Mutating an antibody Fv against a DUF1902 domain-containing protein

The target is a DUF1902 domain-containing protein from a Chloroflexota bacterium: MIVLRLTCSLFWVDVRLREINGRWIASADTPNGPSLGLGERAIDAITGALEPFSSIADELISSLPAWGLDQA

The starting Fv, numbered sequentially along each chain, is: VH: EVQLQQSGGELAKPGASVKMSCKSSGYIFAADWMHWAKQAAGAGLEWIGYINPELGFIAYNAAFKGKATLAADKSSSTAYMAAAALTSEDSAVYYCARESFSEGTYWGQGTTLTVSS VL: DVLMTQAPLTLPVSLGDQASISCRSSQALLNGNIQIYFEWYLQKPGQSPALLIYKASDRASGVPDRFSGSGSGTDFTLKISRVEAEDLGVYYCFQDLNGSATFGGGTKLEIK

Predicted complex (target, then binder):
Amino acid sequence: MIVLRLTCSLFWVDVRLREINGRWIASADTPNGPSLGLGERAIDAITGALEPFSSIADELISSLPAWGLDQA
Amino acid sequence: EVQLQQSGGELAKPGASVKMSCKSSGYIFAADWMHWAKQAAGAGLEWIGYINPELGFIAYNAAFKGKATLAADKSSSTAYMAAAALTSEDSAVYYCARESFSEGTYWGQGTTLTVSS
Amino acid sequence: DVLMTQAPLTLPVSLGDQASISCRSSQALLNGNIQIYFEWYLQKPGQSPALLIYKASDRASGVPDRFSGSGSGTDFTLKISRVEAEDLGVYYCFQDLNGSATFGGGTKLEIK
């Protein structure tokens, strides 16, 4: 499991990222518990997990480290 | 605060099976990963595997494939570990633990399994 | 698989001593915005493991500031600035990487 800290101007979100049997699973930590995302690519799982952050998800995703982009 | 309550100790004969439980309270059970670990008397901790109850994903330590089976019931917030074809080497304390990156990992109190020959 | 090697296996101390426990992983961890799932636990006699440190360096709630965790890459250290009787027991490191998790072999902190 890898933990990515995604940032925007106001705060950050930690995303736990796993690959199991060719599937990517992302968990974004929120005050109401984890938000889960699934996908065939890491970016798809991360995007799904960030759905609760909808208006700022693009800014959070833009902070994704180069490692995460290579895995997408 | 998360609380994990494990089922009571088990006595078993060689060749039998056992199923133990880990009930979670105080947060949303299904979205976090539940780990299981073994500790034989006088030994260190050995990771068995984990389960995500919401997604149904399970992974095992290769040493426990075929020995251990993990399951979960979202409606009762309970995780399970079953062990089959028991031998004396399966005698140990078994722990469940809830993974949280933001707060760290929280452990159950353990379930003691004794396999008598 | 990732191997976690702890040293020493047994650490005899006097109360008030500084103690240092190491954990080495067989696989290097990434840097930058990537953080590791690396924890330290204390298991006191007759008890379940209890969290001391998560994210390699963050103290869990209620853990005294005499405990500190540090490290990156393959090498991680737990330090106790002044050992107290309540600190005695077995210390474990734990890492979850690449879909599997691994414990260190344990370090028993005991009185000389």

All structures and changes in binding described here come from prediction, not measurement.

Round 1. Heavy-chain F101L is paired with light-chain N98I. Phe101, in CDR-H3, rests against target Val3, Asp14 and Arg16, while Asn98, in CDR-L3, grazes target Met1. The variant is predicted to bind worse, so the starting Fv remains the working design. Its contacts cannot be modelled reliably, but leucine may be a poor substitute for a flat ring beside an arginine.

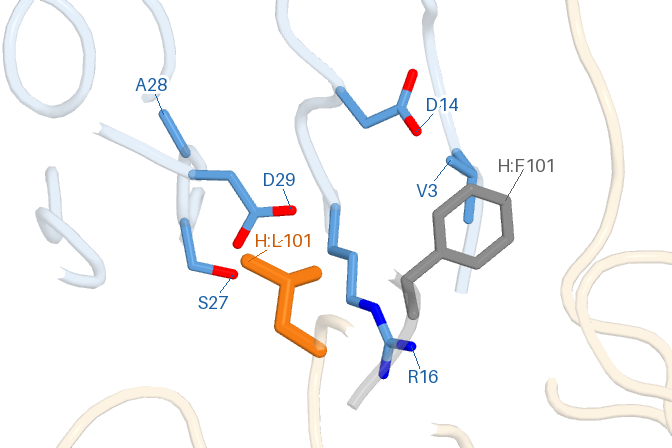
Heavy-chain F101L, with the old side chain gray, the new one orange, and target residues including Val3, Asp14 and Arg16 blue. Dashes in these pictures mark polar contacts in a single prediction; the description keeps to bonds found in a majority of the models.

Round 2. Heavy-chain F101Y adds a hydroxyl to the same ring, and light-chain I36P changes a CDR-L1 residue with no stable target contact. Predicted binding is much stronger, and both mutations enter the working design. Tyr101 still meets target Val3, Asp14 and Arg16, and Pro36 makes no lasting contact. The hydroxyl may suit the charged surroundings, or proline may stiffen its loop; the contacts do not distinguish these possibilities.

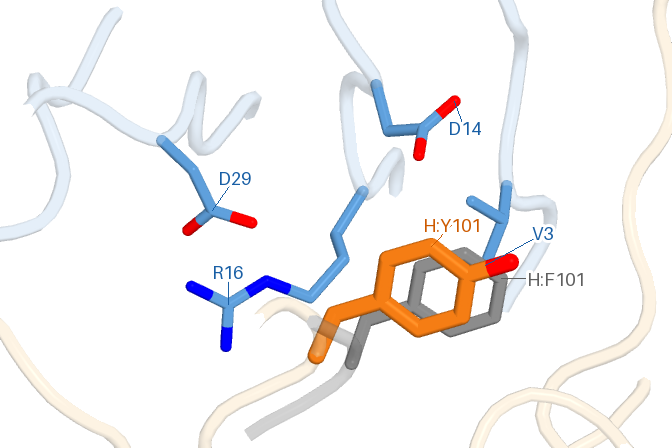
Heavy-chain F101Y beside target Val3, Asp14, Arg16 and Asp29.

Round 3. Heavy-chain W33F/Y101F accompanies light-chain L97P. Trp33, in CDR-H1, covers target Arg18, Ile20 and Ile25; Tyr101 has the contacts just described; and Leu97, in CDR-L3, brushes target Met1. Predicted binding is weaker, and the mutations are dropped. Phe33 keeps its partners, but Phe101 shifts toward target Ser27, Ala28, Asp29 and Pro34, and light-chain Asn33 loses target Ser63 and Pro65. The smaller aromatics or the proline may seat the Fv less favorably.

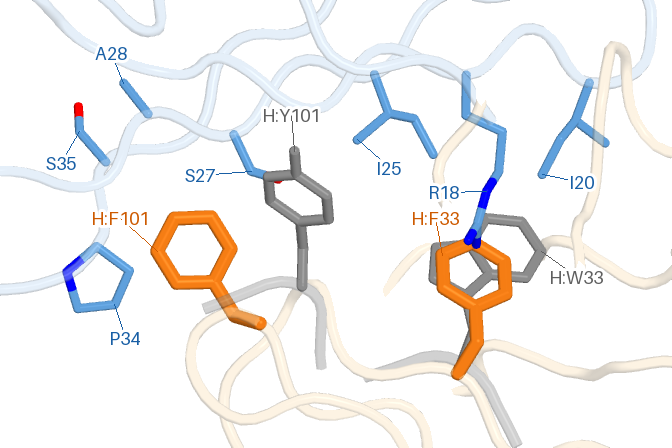
Heavy-chain W33F/Y101F near target Arg18, Ile20, Ile25 and Pro34.

Round 4. Heavy-chain H35Y is combined with light-chain K55W. His35 has no consistent target contact, whereas Lys55, in CDR-L2, forms a salt bridge with target Asp14 close to the like charge of target Arg5. The variant is predicted to bind much worse and is set aside. No dependable complex emerges. Losing the salt bridge may outweigh any relief from repulsion, or either larger ring may crowd its neighbors.

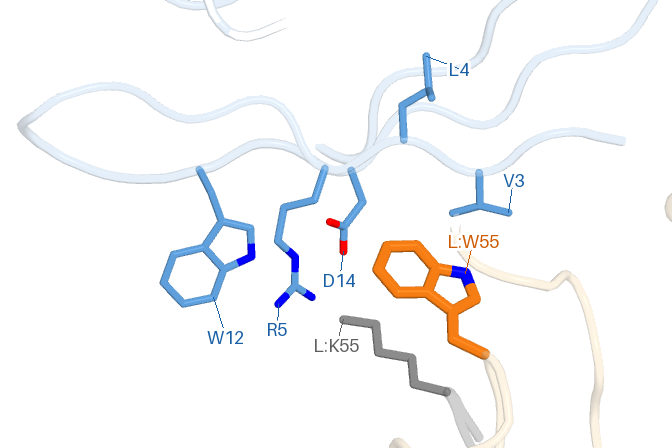
Light-chain K55W beside target Arg5, Trp12 and Asp14.

Round 5. Light-chain I34L/L97F changes Ile34, which lies against target Ile2 and Trp67 from CDR-L1, and Leu97, at the edge of target Met1. Predicted binding is much weaker, leaving the working design unchanged. The new contacts are uncertain. Both positions remain hydrophobic, so the likelier problem is shape, either leucine's different branching or phenylalanine's bulk.

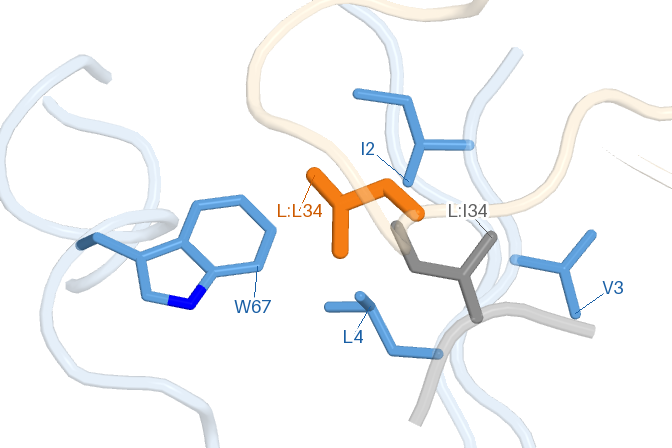
Light-chain I34L among target Ile2, Leu4 and Trp67.

Round 6. Heavy-chain Y27R/Y101L comes with light-chain G99F. Tyr101 meets target Val3, Asp14 and Arg16, Gly99 in CDR-L3 just reaches target Met1, and Tyr27 in CDR-H1 has no regular partner. This variant is predicted to bind much worse and is discarded. It cannot be placed with confidence. A second loss involving Leu101 fits a preference for a ring there, although neither round isolates that mutation.

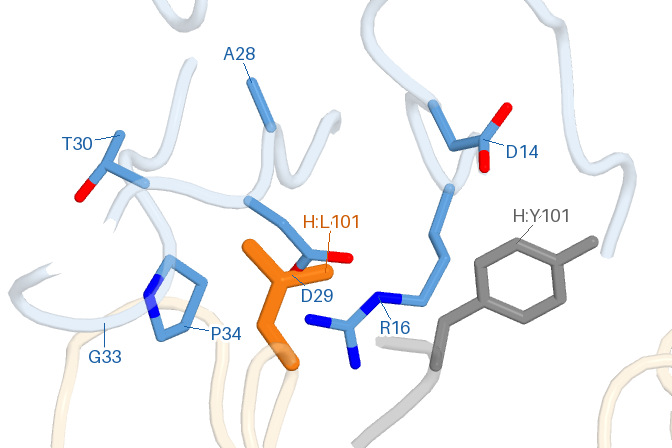
Heavy-chain Y101L near target Asp14, Arg16 and Asp29.

Round 7. Light-chain I34G/Q35F alters adjacent CDR-L1 residues. Ile34 contacts target Ile2 and Trp67, while Gln35 touches target Val3 and Arg5 and shares a backbone hydrogen bond with that valine. Predicted binding is much weaker, and neither mutation is kept. The arrangement of the complex is unresolved. Glycine removes a hydrophobic side chain and adds flexibility, which could loosen the neighboring backbone pairing.

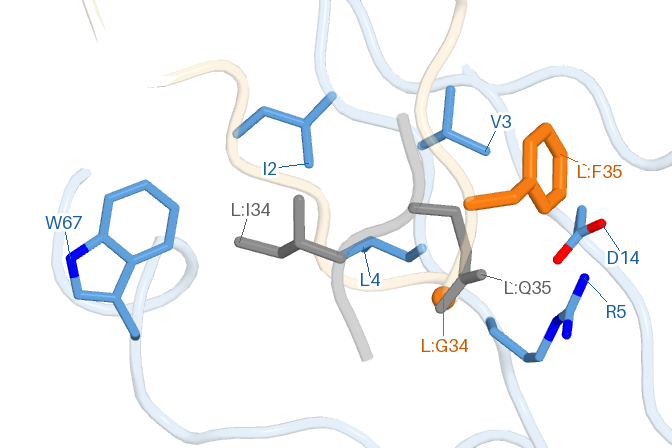
Light-chain I34G/Q35F with target Ile2, Val3, Arg5 and Trp67.

Round 8. The mutations are light-chain N33R/D96Y. Asn33, in CDR-L1, hydrogen-bonds to the backbone of target Arg5 and Ser63 and touches target Pro65. Asp96, in CDR-L3, contacts target Met1 and forms a salt bridge with target Arg18. The pair is predicted to bind much worse and is rejected. No trustworthy structure results, but removing an acid and adding a base plausibly works against binding near two target arginines.

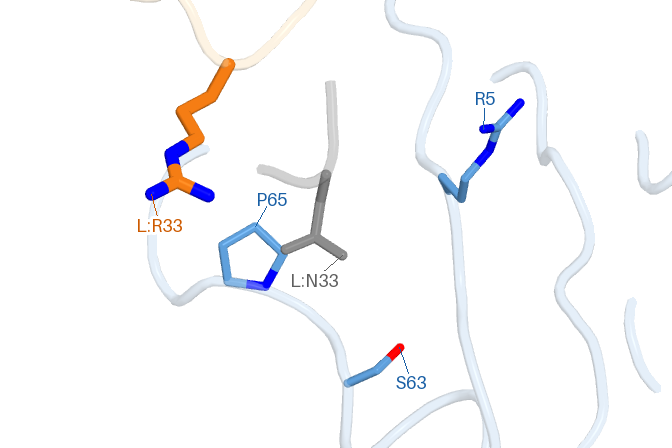
Light-chain N33R beside target Arg5, Ser63 and Pro65.

Round 9. Heavy-chain A31T/W33F is joined by light-chain Q35Y. Ala31, in CDR-H1, touches target Pro34; Trp33 covers target Arg18, Ile20 and Ile25; and Gln35 lies along target Val3 and Arg5. Predicted binding is weaker, so the working design stands. Thr31 meets target Leu36 instead, Phe33 no longer reaches target Ile25, and Tyr35 retains only target Val3, backbone bond included. Both variants containing W33F lose ground, suggesting that tryptophan's broader surface is useful.

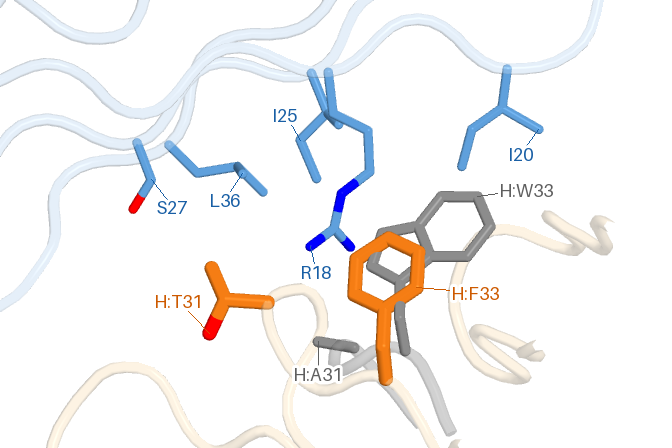
Heavy-chain A31T/W33F near target Arg18, Ile20, Ile25 and Leu36.

Round 10. Heavy-chain F57Y is tried with light-chain D96V. Phe57, in CDR-H2, sits against target Ile20, Arg23, Ile25 and Leu38, and Asp96 pairs with target Arg18. The variant is predicted to bind much worse and is not retained. Its placement is uncertain. Valine cannot form the salt bridge, and a hydroxyl could be costly to bury in the largely hydrophobic patch around Phe57.

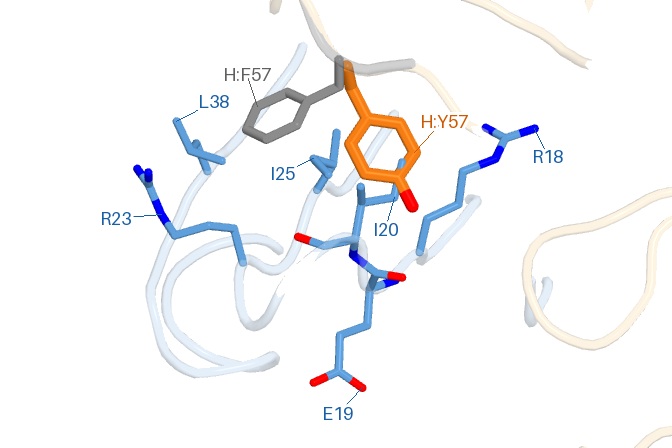
Heavy-chain F57Y among target Ile20, Arg23, Ile25 and Leu38.

Round 11. Heavy-chain Y50F accompanies light-chain I34D. Tyr50, in CDR-H2, leans on target Arg18 and hydrogen-bonds to it, while Ile34 contacts target Ile2 and Trp67. Predicted binding is much weaker, and both mutations are dropped. There are no reliable new contacts to inspect. A carboxylate among hydrophobic residues is a likely penalty, though the missing tyrosine hydroxyl may contribute.

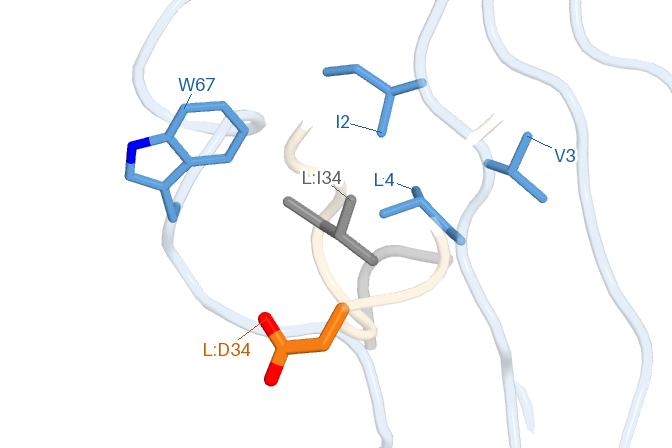
Light-chain I34D beside target Ile2, Leu4 and Trp67.

Round 12. Light-chain Y37Q/D96G replaces two neighbors of target Met1: Tyr37 in CDR-L1, and Asp96, which also pairs with target Arg18. The variant is predicted to bind much worse and is set aside. It finds no well-defined position on the target, perhaps because the aromatic surface and the negative charge beside the target's N-terminus disappear together.

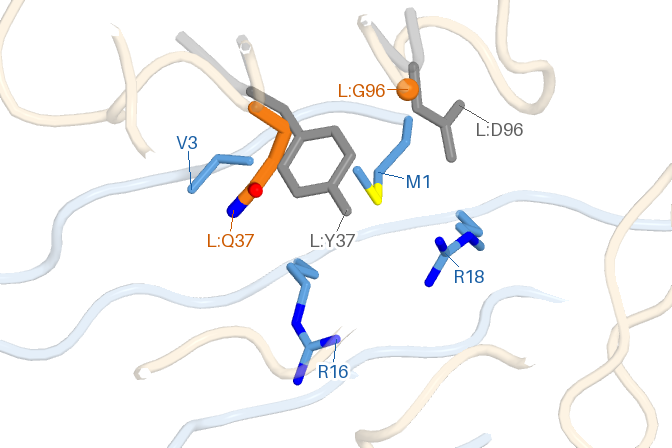
Light-chain Y37Q/D96G with target Met1, Val3, Arg16 and Arg18.

Round 13. Heavy-chain D32A is combined with light-chain D96Y/G99N. Asp32, in CDR-H1, touches target Pro34, Asp96 bridges to target Arg18, and Gly99 skims target Met1. Predicted binding is much weaker, and the working design is unchanged. The complex is too uncertain to interpret, but removing two acids probably makes the Fv a poorer match for this arginine-rich face.

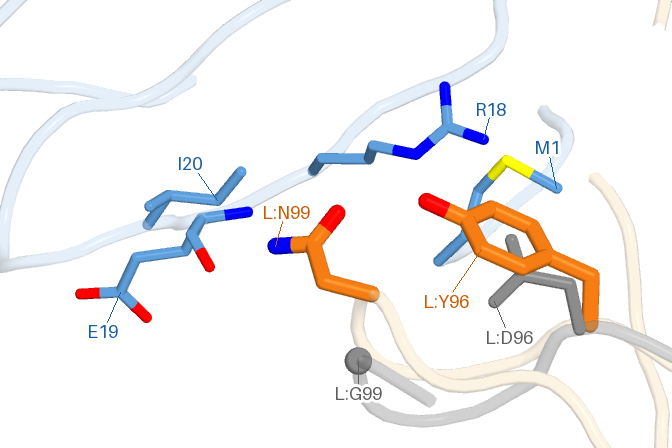
Light-chain D96Y/G99N near target Met1, Arg18 and Glu19.

Round 14. Heavy-chain A31W comes with light-chain L29V/N33F. Ala31 touches target Pro34, Leu29 in CDR-L1 grazes target Ile2 and Trp67, and Asn33 bonds to the backbone of target Arg5 and Ser63. The variant is predicted to bind worse and is discarded. Trp31 still meets target Pro34, while Val29 falls out of contact. Phe33 keeps the backbone pairing with target Arg5 and the contact with target Pro65, but lacks asparagine's side-chain hydrogen bonds. Light-chain Lys55 also loses its salt bridge to target Asp14, and these polar losses may explain the decline.

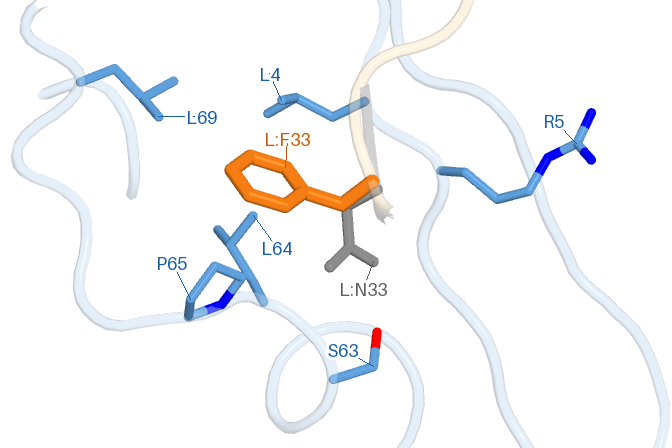
Light-chain N33F beside target Arg5, Ser63 and Pro65.

Round 15. Heavy-chain S102Y is paired with light-chain D96Q. Ser102, in CDR-H3, lightly contacts target Asp29, and Asp96 holds its salt bridge to target Arg18. Predicted binding is much weaker, and neither mutation is kept. No convincing complex is obtained. Glutamine is polar but neutral, so hydrogen bonding alone may be unable to replace the charge, although the bulk of Tyr102 could also interfere.

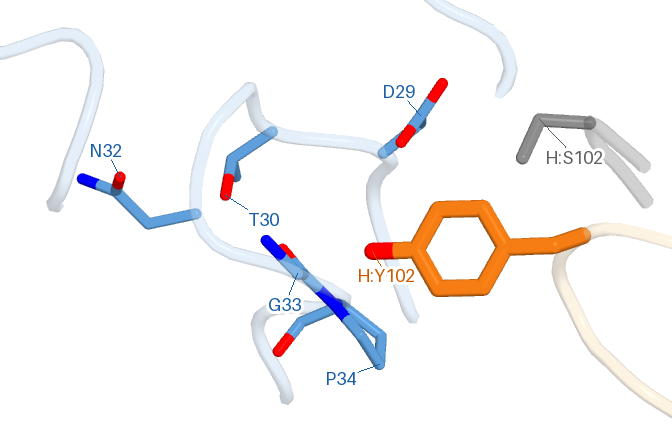
Heavy-chain S102Y near target Asp29, Thr30 and Pro34.

Round 16. Light-chain G32A/A56I/D96E lengthens the acid that meets target Met1 and Arg18, and changes Gly32 in CDR-L1 and Ala56 in CDR-L2, neither in steady contact with the target. The variant is predicted to bind better and becomes the working design. Glu96 preserves the salt bridge and hydrogen-bonds to the backbone of target Met1, as light-chain Tyr37 now does too. Ala32 and Ile56 remain out of contact. Heavy-chain Glu99 loses its salt bridge to target Arg16, and light-chain Asn33 loses target Ser63 and Pro65. A better grip on the N-terminus may outweigh these losses, though the three mutations are not tested separately.

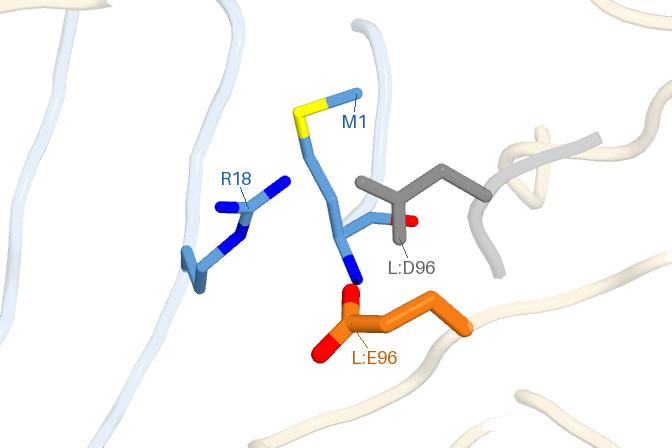
Light-chain D96E with target Met1 and Arg18.

Round 17. Light-chain Q35F/P36V changes Gln35, whose backbone bonds to target Val3, and Pro36, which now brushes target Met1 and Ile2. Predicted binding is stronger, and both mutations are carried forward. Phe35 keeps the backbone bond and also rests against target Val3, while Val36 only grazes target Met1. Elsewhere, heavy-chain Ala31 reaches target Leu36, heavy-chain Tyr50 bonds to target Arg18, and light-chain Leu97 meets target Ile2. Added hydrophobic contact is a plausible cause. Since Q35F is tolerated here, I34G becomes the likelier source of the loss in round 7.

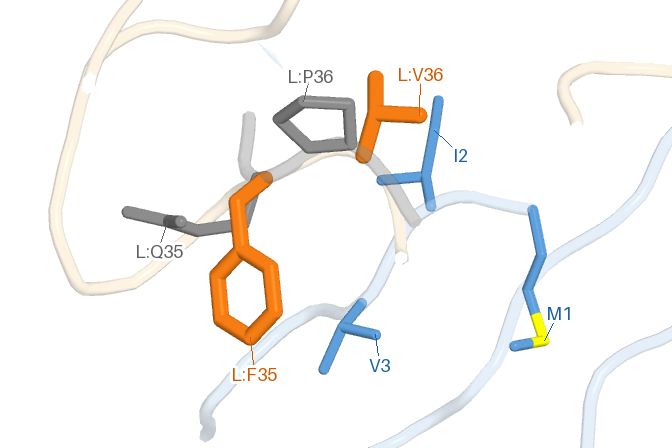
Light-chain Q35F/P36V beside target Met1, Ile2 and Val3.

Round 18. Heavy-chain F29S accompanies light-chain V36P. Phe29, in CDR-H1, touches target Pro34, and Val36 lies at the fringe of target Met1. Predicted binding is about the same, and the working design is retained. Ser29 loses contact, and Pro36 skims target Met1 and Ile2. In the heavy chain, Leu55 gains target Leu38 and Tyr101 adds contacts with target Arg16 and Asp29, while Tyr50, Ser100 and Glu103 lose hydrogen bonds to the target arginines. These changes may roughly cancel.

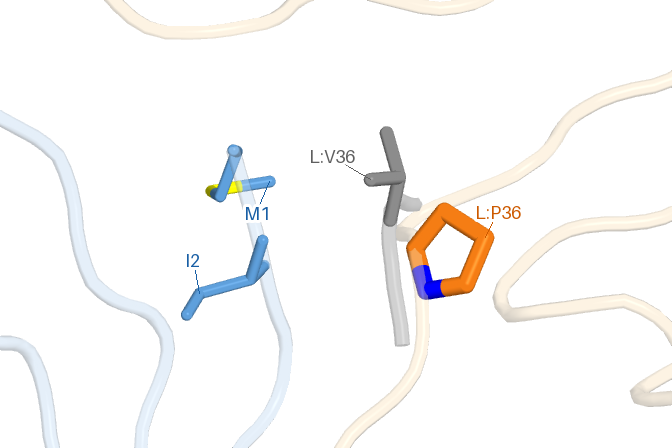
Light-chain V36P beside target Met1 and Ile2.

The best design is that of round 17, which differs from the start by heavy-chain F101Y and light-chain G32A/Q35F/I36V/A56I/D96E. It is predicted to bind much better than the starting Fv, with moderate confidence in the modelled interface. Its sequence is: VH: EVQLQQSGGELAKPGASVKMSCKSSGYIFAADWMHWAKQAAGAGLEWIGYINPELGFIAYNAAFKGKATLAADKSSSTAYMAAAALTSEDSAVYYCARESYSEGTYWGQGTTLTVSS VL: DVLMTQAPLTLPVSLGDQASISCRSSQALLNANIFVYFEWYLQKPGQSPALLIYKISDRASGVPDRFSGSGSGTDFTLKISRVEAEDLGVYYCFQELNGSATFGGGTKLEIK

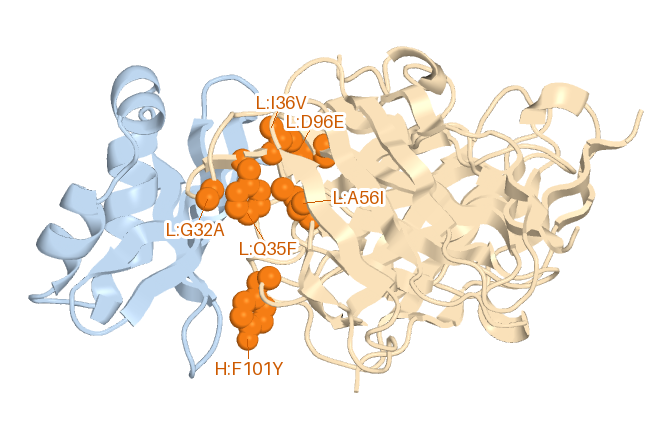
The final complex, with the target pale blue, the binder pale orange and side chains that differ from the start as orange spheres.

The predictions favor a binder that follows the target's N-terminal strand. Light-chain residues 33, 35 and 37 form backbone hydrogen bonds with target Arg5, Val3 and Met1, respectively. The favored side chains along this loop are asparagine at 33, isoleucine at 34 beside target Trp67, phenylalanine at 35 and tyrosine at 37. The most consistent preference is for an acid at light-chain 96, opposite target Arg18: the best design has glutamate, and every variant with a neutral residue there is predicted to bind much worse. Light-chain Lys55 supplies another charge pair, with target Asp14.

From the heavy chain, the predictions favor broad aromatic surfaces: Trp33, Tyr50 and Phe57 over the patch formed by target Arg18, Ile20 and Ile25, and tyrosine at 101 near target Arg16, Asp29 and Pro34. They argue against shrinking heavy-chain Trp33, removing the ring at heavy-chain 101, giving up the light-chain salt bridges, or replacing light-chain Ile34 with a flexible, charged or differently branched residue. Light-chain 36 and heavy-chain 29 appear more tolerant. Because every round changes several residues, each of these preferences is an inference, firmest where different combinations agree.